# Refining a nanobody against an SLH domain protein

The target was an S-layer homology (SLH) domain-containing protein from Firmicutes bacterium CAG:137, possibly a single domain of it. Its binding site combined helices and loops, with hydrophobic side chains lying beside acidic and polar ones. All structures and binding effects described here are model predictions, not experimental findings.

Target sequence: MTGTTFCPDEAVTREQAATFLYRYVTEYLGLTPEQSGDLSGYSDSARISAYAREAVAWAVSESFLEGYGDGTLRPRANLTRAQMAKFLTILAQDF

Starting nanobody: QVQLVESGGGLVQPGRSLRLSCAASGYISSSNIIAWYRQAPGKQRELVASIFGKSSKYYADSVKGRFTISRDNGKNTVYLQMNSLKPEDTAVYYCNVRDYNYWGQGTQVTVSS

Structure prediction before any mutation:
């Protein structure tokens, strides 16, 4: 996933999903985030790819991406089916 | 699916403030885009402000720095705080889910000395 094309049959990581949503909100919808998340409390925050760090911080601040009970974000883990369903629901504009 | 009702309009003097409320009859997801629009007589309806999630926001240039859109922590009400009101802000104000084609009655804001 390059952040410009979404391929539904390919695995999507949590940080890739956050990046796609961030670009959707800021570039396509033209909205300006007023908050960002503090990632320092997550033990695996160093594993966040450089390209995704801003988007992941934003996604955490919006609660679109939530940490796990063990204090990790798992930014490079693939989305589960349930997480993918939540991600797609956030993208839906027909309310 | 979501029913939105506007309130809080009124007649105020220039320079004063009003707070508009947009109350939902159902649950508003934090991911929904809720927007305020306004329509002055003889003008097309224009987007004033919108909010996605908790704090991702847009403002029209004519209201930046004077208006603030916000969402209730309970997720059932979106507000438009309108400060430093000008006669040019006189309009019927509508809230809606962004790009939804059905419009309510709106709430009249009149700024006049």
């Amino acid at each position: 996933m390059t952040g410009t094309t979404f391929c539904p049959d390919e695995a999507v990581t949590r940080e890739q999903a956050a990046t796609f949503l961030y670009r959707y909100v800021t570039e396509y919808l033209g909205l300006t985030p007023e908050q960002s998340g503090d990632l320092s409390g997550y033990s695996d925050s160093a594993r966040i790819s450089a390209y995704a760090r801003e988007a992941v911080a934003w996604a955490v601040s919006e609660s679109f991406l939530e940490g796990y009970g063990d204090g990790t974000l798992r930014p490079r883990a693939n989305l589960t089916r349930a997480q993918m369903a939540k991600f797609l629901t956030i993208l839906a504009q027909d309310f | 699916q979501v029913q939105l009702v506007e309130s809080g309009g009124g007649l105020v003097q220039p320079g004063r403030s009003l707070r508009l409320s947009c109350a939902a009859s159902g649950y508003i997801s934090s991911s929904n885009i809720i927007a305020w629009y306004r329509q002055a007589p003889g003008k097309q309806r224009e987007l004033v402000a919108s909010i996605f999630g908790k704090s991702s926001k847009y403002y029209a240039d004519s209201v930046k720095g004077r208006f603030t859109i916000s969402r209730d922590n309970g997720k059932n009400t979106v507000y438009l705080q309108m400060n430093s009101l000008k006669p040019e802000d006189t309009a019927v104000y509508y809230c809606n889910v962004r790009d939804y084609n059905y419009w309510g009655q709106g709430t009249q804001v009149t700024v006049s000395s």

Residues are numbered sequentially along each chain, not by an antibody scheme. Each variant was built on the current lead and compared with it. Edited residues belong to the nanobody, and their contact partners to the target.

## 1. Phe52→Leu and Lys57→Gly

In CDR2, Phe52 rested against the target's Val25, Leu29, Leu31 and Phe64, while Lys57 formed a salt bridge with Glu34 and a main-chain hydrogen bond with Thr32. Predicted affinity fell sharply.

Leu52 traded Leu29 for Ile90, remaining in hydrophobic company. Gly57 kept the Thr32 bond but lost the salt bridge, plausibly the costlier change.

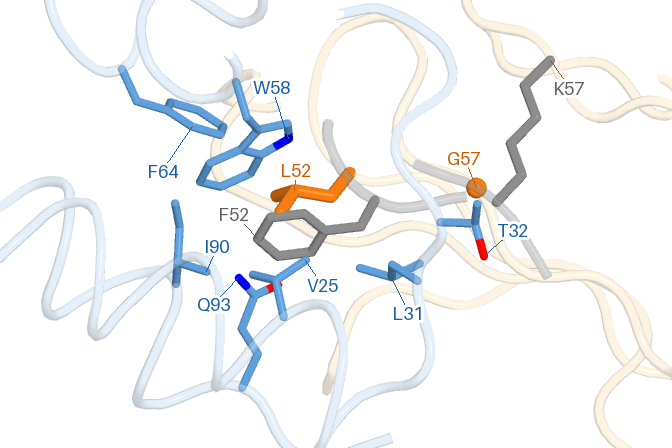
Phe52→Leu and Lys57→Gly near target Val25, Thr32 and Phe64, with old side chains gray, new ones orange and target residues blue. These views use one predicted model apiece and draw its polar contacts as dashes; the text follows the consensus of the predictions, so the two can differ.

## 2. Ser55→Ala and Ser56→Gly

Ser55 in CDR2 touched Gln35 and hydrogen-bonded through its backbone to Glu34 and Glu62. Ser56 lay against Leu31 and bonded to Trp58 and Glu62. The variant was far less likely to bind, by the model.

It could not be placed reliably. Removing both hydroxyls and adding a flexible glycine may have loosened the loop.

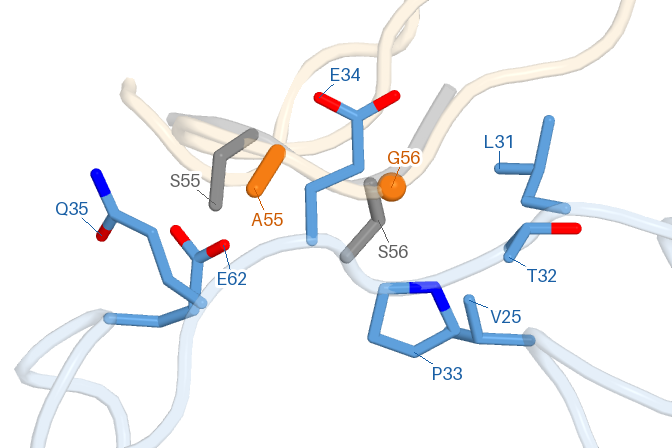
Ser55→Ala and Ser56→Gly near target Leu31, Glu34 and Glu62.

## 3. Ile33→Trp and Phe52→Val

Ile33 in CDR1 contacted Leu29 and Gln93, and Phe52 covered the hydrophobic patch around Val25. Computed binding dropped steeply.

No dependable complex emerged. Tryptophan may have crowded its position, or valine may have been too short for the patch.

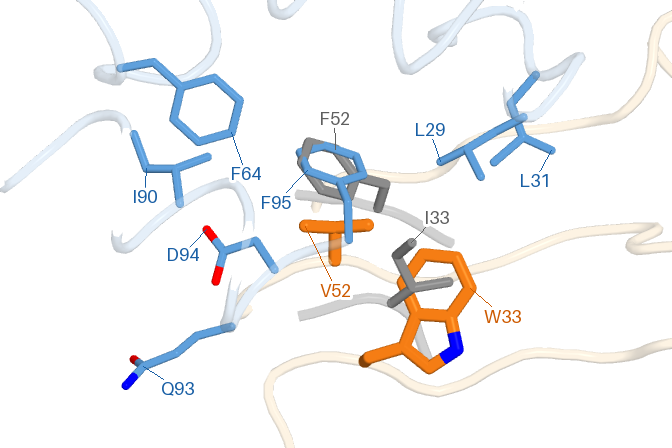
Ile33→Trp and Phe52→Val near target Leu29, Phe64 and Gln93.

## 4. Ser31→Ala and Ser56→Thr

Ser31 in CDR1 sat against Ile90, while Ser56 touched Leu31 and bonded to Trp58 and Glu62. The modelled interface improved, and this variant became the current lead.

Thr56 preserved those interactions and also reached Thr32 and Pro33, probably because threonine adds a methyl group without giving up the hydroxyl. Ala31 only grazed Gln93, though its contribution could not be separated. The nanobody's Tyr58 gained contact with target Leu31, while its Phe52 left Phe64.

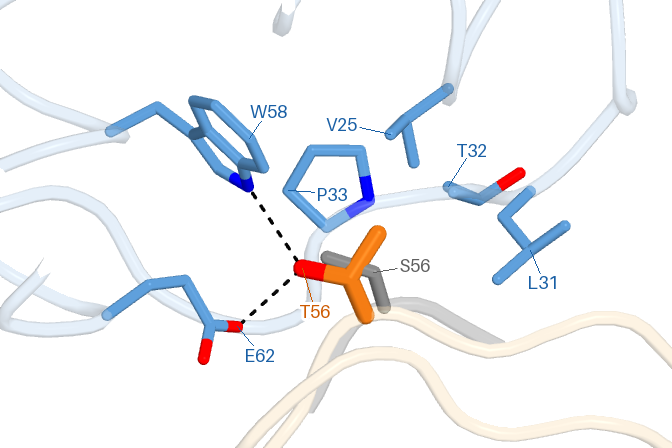
Ser56→Thr near target Leu31, Pro33, Trp58 and Glu62.

## 5. Lys54→Arg and Arg98→Val

Lys54 in CDR2 hydrogen-bonded to Ser63 and, through its backbone, to Glu62. Arg98 in CDR3 leaned on Leu29. Predicted affinity rose, and both edits were carried forward.

Arg54 made the same bonds as lysine, while Val98 met Gln93 and Phe95. The nanobody's Ala31 gained contacts with Lys86 and Thr89 and a backbone bond to Gln93. A compact hydrophobic residue at 98 may have let the nanobody settle closer to this end of the target.

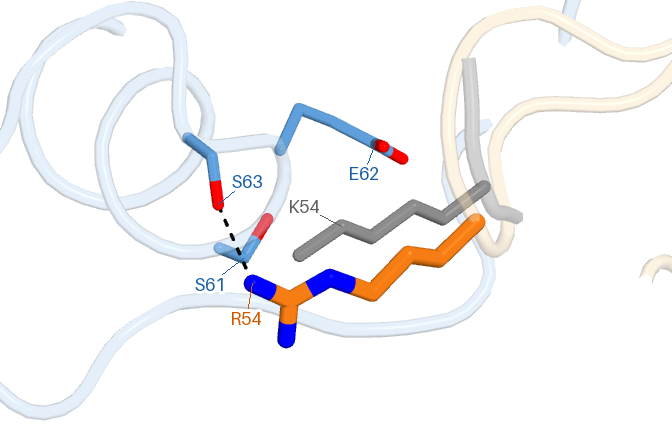
Lys54→Arg near target Ser61, Glu62 and Ser63.

## 6. Arg54→Ser and Asp99→Glu

Arg54 bonded to Glu62 and Ser63, while Asp99 in CDR3 merely brushed Ala92, Gln93 and Asp94. Computed binding went down.

Ser54 retained only the backbone bond to Glu62. Glu99 reached Thr89 and Gln93, but the nanobody's Ala31 and Ile33 lost their backbone bonds to Gln93. The longer acid may have displaced CDR1, and losing a positive charge near Glu62 may also have hurt.

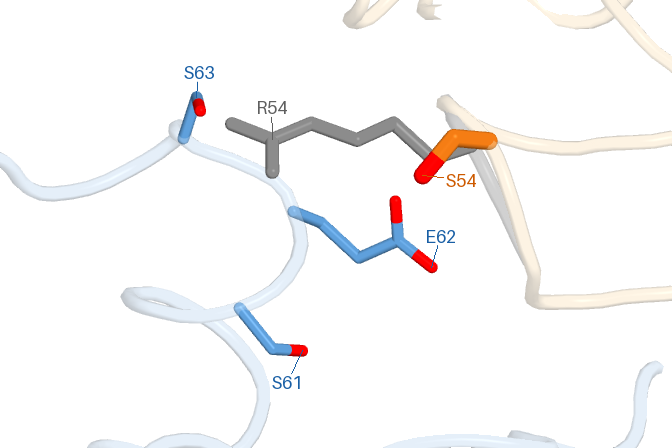
Arg54→Ser near target Ser61, Glu62 and Ser63.

## 7. Ile33→Asn and Phe52→Thr

In the current lead, Ile33 lay against Gln93 and Phe95, its backbone bonded to Gln93. Phe52 now touched Trp58, Glu62 and Ile90. The modelled interface deteriorated badly.

The nanobody's position became uncertain. Both edits put polar groups beside hydrophobic target residues, where they would probably shed water for little return.

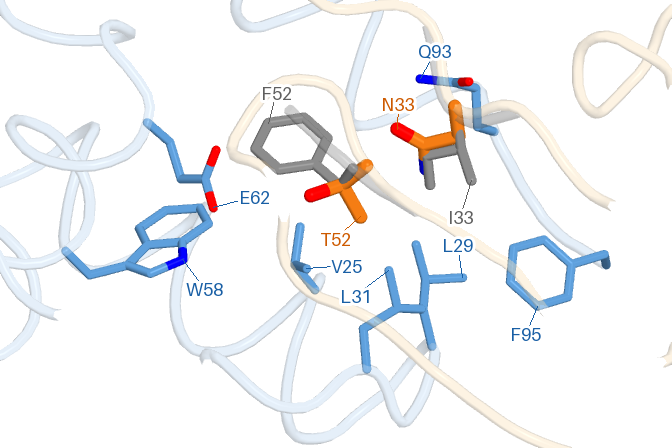
Ile33→Asn and Phe52→Thr, with the designs overlaid, near target Val25, Trp58 and Phe95.

## 8. Ile33→Val and Thr56→Arg

Ile33 contacted Gln93 and Phe95. Thr56 fitted against Leu31 and Pro33 while bonding to Trp58 and Glu62. By the model, binding became much less likely.

The nanobody docked differently, with Val33 against Lys86 and Thr89. Arg56 formed a salt bridge with Glu62 and touched Phe64 and Gln93. Arginine was perhaps too large for threonine's niche, and the new ion pair did not rescue the variant.

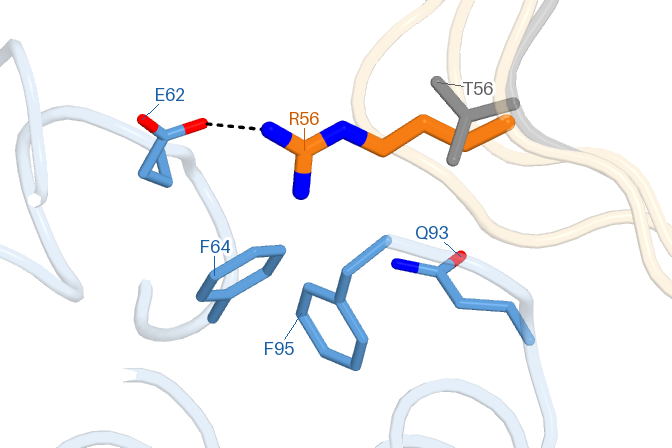
Thr56→Arg, with the designs overlaid, near target Glu62, Phe64 and Gln93.

## 9. Lys57→Asp and Asp99→Gly

Lys57 paired with Glu34 and bonded to the Thr32 backbone, while Asp99 lay loosely near Gln93. There was a large fall in predicted affinity.

Asp57 kept the backbone bond but placed a negative charge beside Glu34, probably turning attraction into repulsion. Gly99 made no lasting contact, and the nanobody's framework residue Leu47 lost touch with Phe95.

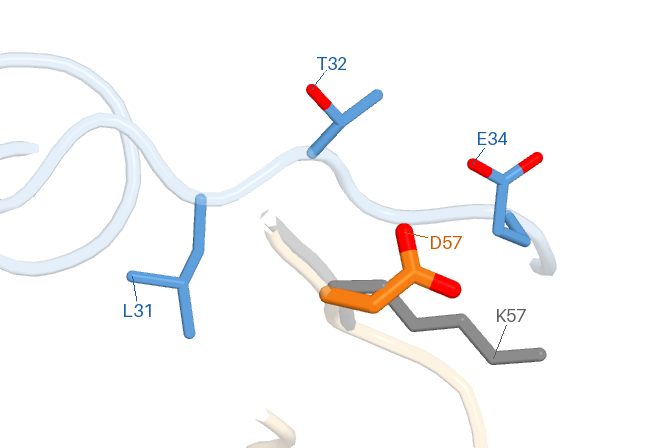
Lys57→Asp near target Leu31, Thr32 and Glu34.

## 10. Gly53→Arg and Lys57→His

Gly53 in CDR2 just skimmed Glu62, and Lys57 held the salt bridge to Glu34. Computed binding went far down.

Arg53 touched Glu62 and Phe64 and bonded to the backbone of Glu62 and Ser63. His57, likely uncharged, offered Glu34 a hydrogen bond in place of the salt bridge. The nanobody's Ala31 came away from Lys86, Thr89 and Ile90. These losses apparently outweighed the added contacts.

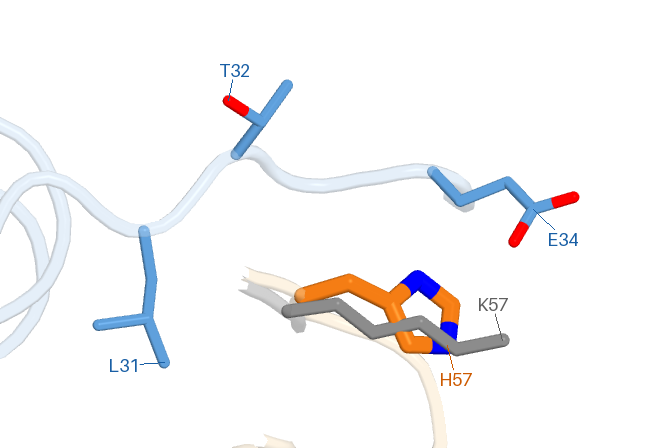
Lys57→His near target Leu31, Thr32 and Glu34.

## 11. Ile33→Leu and Thr56→Ala

Ile33 engaged Gln93 and Phe95, while Thr56 touched Leu31 and Pro33 and bonded to Trp58 and Glu62. The variant proved much less likely to bind, by the model.

Ala56 kept the nonpolar contacts but lost the hydrogen bonds. Leu33 touched only Phe95, and both it and the nanobody's Ala31 lost their backbone bonds to Gln93. Leucine's different branching may have unseated CDR1.

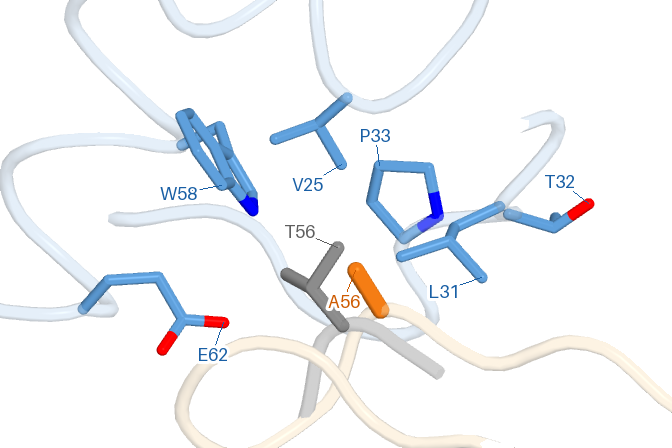
Thr56→Ala near target Leu31, Pro33, Trp58 and Glu62.

## 12. Phe52→Met and Thr56→Ile

Phe52 lay against Trp58, Glu62 and Ile90, and Thr56 also engaged Trp58 and Glu62. Predicted affinity plunged.

The model settled on no trustworthy arrangement, so contacts could not explain the result. Isoleucine's extra bulk and missing hydroxyl may have fitted poorly, but methionine could also have contributed.

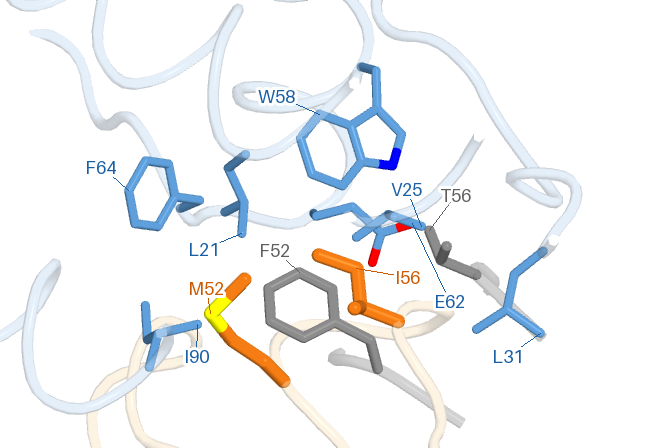
Phe52→Met and Thr56→Ile near target Val25, Trp58, Glu62 and Ile90.

## 13. Phe52→Leu and Ser55→His

Phe52 contacted Trp58, Glu62 and Ile90. Ser55 touched Gln35 and bonded to Glu62 and the Glu34 backbone. Computed binding went up, making this variant the current lead.

Leu52 nestled against Val25, Phe64 and Ile90. His55 kept serine's interactions, reached Pro33, and added hydrogen bonds to Ser61 and the backbone of Glu34 and Gln35. Its polar ring probably bridged the target's loop and helix better. Leu52 was evidently tolerated here, which suggested that Gly57 had driven the predicted loss in variant 1.

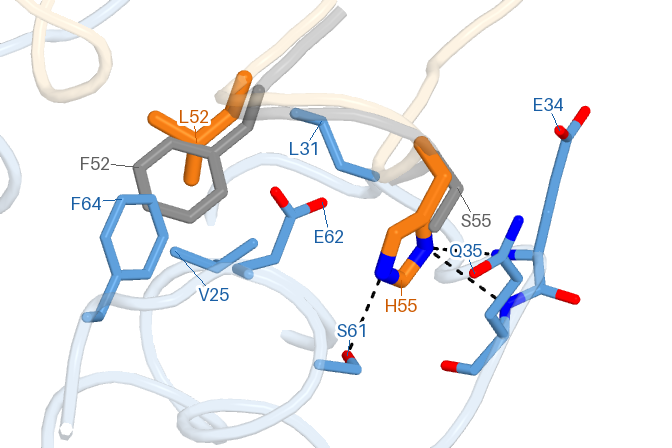
Phe52→Leu and Ser55→His near target Val25, Glu34, Ser61 and Glu62.

## 14. Thr56→His and Tyr58→Phe

Thr56 sat among Leu31, Pro33, Trp58 and Glu62. The nanobody's own Tyr58, in CDR2, rested on Leu31 and Phe95. The modelled interface deteriorated severely.

The predicted docking was unreliable. A rigid ring may not have fitted at 56, although the loss of tyrosine's hydroxyl could not be ruled out as a cause.

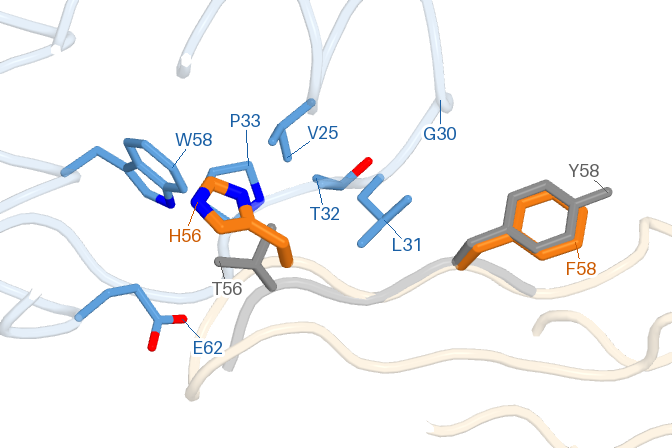
Thr56→His and Tyr58→Phe, with the designs overlaid, near target Leu31, Pro33 and Trp58.

## 15. Asn32→Ser and Thr56→Met

Asn32 in CDR1 lightly touched Thr89 and Gln93, while Thr56 bonded to Trp58 and Glu62. Predicted affinity fell.

Ser32 only brushed Gln93. Met56 spread across Tyr22, Val25, Thr26, Leu31, Thr32, Pro33 and Trp58 but made no hydrogen bonds. The nanobody's His55 lost Pro33 and its added bonds to the Glu34 and Gln35 backbone. Broader hydrophobic contact seemingly failed to offset the polar losses.

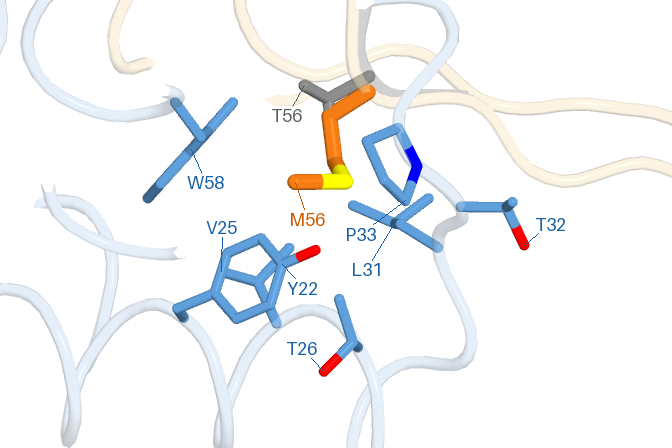
Thr56→Met near target Tyr22, Val25, Leu31 and Trp58.

## 16. Thr56→Ala and Asp99→Tyr

Thr56 touched Leu31 and Pro33 and bonded to Trp58 and Glu62, while Asp99 hovered near Ala92, Gln93 and Asp94. Computed binding was essentially unchanged, so the current lead stayed.

Ala56 kept Leu31 and the backbone bond to Glu62, but the nanobody's His55 lost the same contacts as in variant 15. Tyr99 lay against Thr89, Ala92 and Gln93, perhaps compensating. The hydroxyl at 56 was thus dispensable here, hinting that Leu33 had contributed to the predicted loss in variant 11.

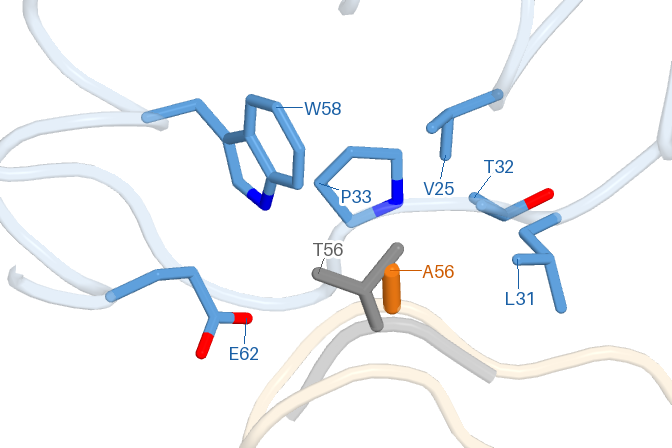
Thr56→Ala near target Leu31, Pro33, Trp58 and Glu62.

## What this target wants from a binder

Variant 13 was the best design, carrying Ser31→Ala, Phe52→Leu, Lys54→Arg, Ser55→His, Ser56→Thr and Arg98→Val. Its interface was confidently modelled, and its predicted affinity was far above that of the starting nanobody.

Final nanobody: QVQLVESGGGLVQPGRSLRLSCAASGYISSANIIAWYRQAPGKQRELVASILGRHTKYYADSVKGRFTISRDNGKNTVYLQMNSLKPEDTAVYYCNVVDYNYWGQGTQVTVSS

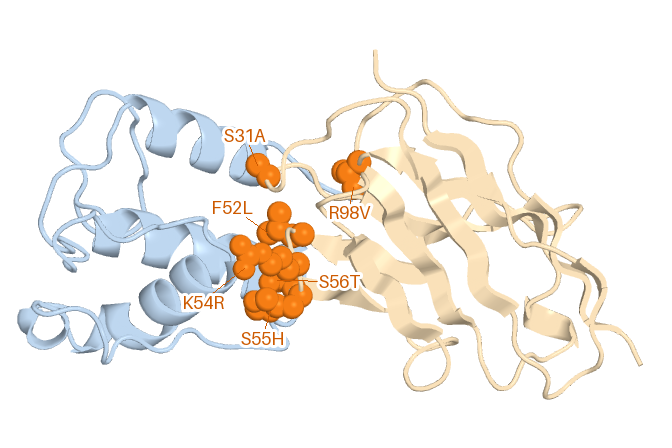
The final complex, with the target pale blue, the nanobody pale orange and side chains that differ from the start as orange spheres.

Because edits came in pairs, preferences at single positions remain inferences. The predictions favored a CDR2 anchored by hydrogen bonds to the target's Glu62 and its loop from Thr32 to Gln35. That meant a basic residue at 54, a polar ring at 55, a small residue such as threonine at 56, and a positive lysine at 57 facing Glu34.

They also favored hydrophobic contact alongside this anchor. The nanobody's Leu52 covered Val25, Phe64 and Ile90, while its Ile33, Leu47, Tyr58 and Val98 gathered around Phe95. In CDR1, a small Ala31 fitted against the helix bearing Thr89, and the backbones at 31 and 33 bonded to Gln93.

The predictions argued against replacing the nanobody's Ile33, removing or reversing the charge at 57, placing bulky side chains at 53 or 56, and shrinking 52 to valine or threonine. New contacts tended not to pay when they came at the expense of established hydrogen bonds.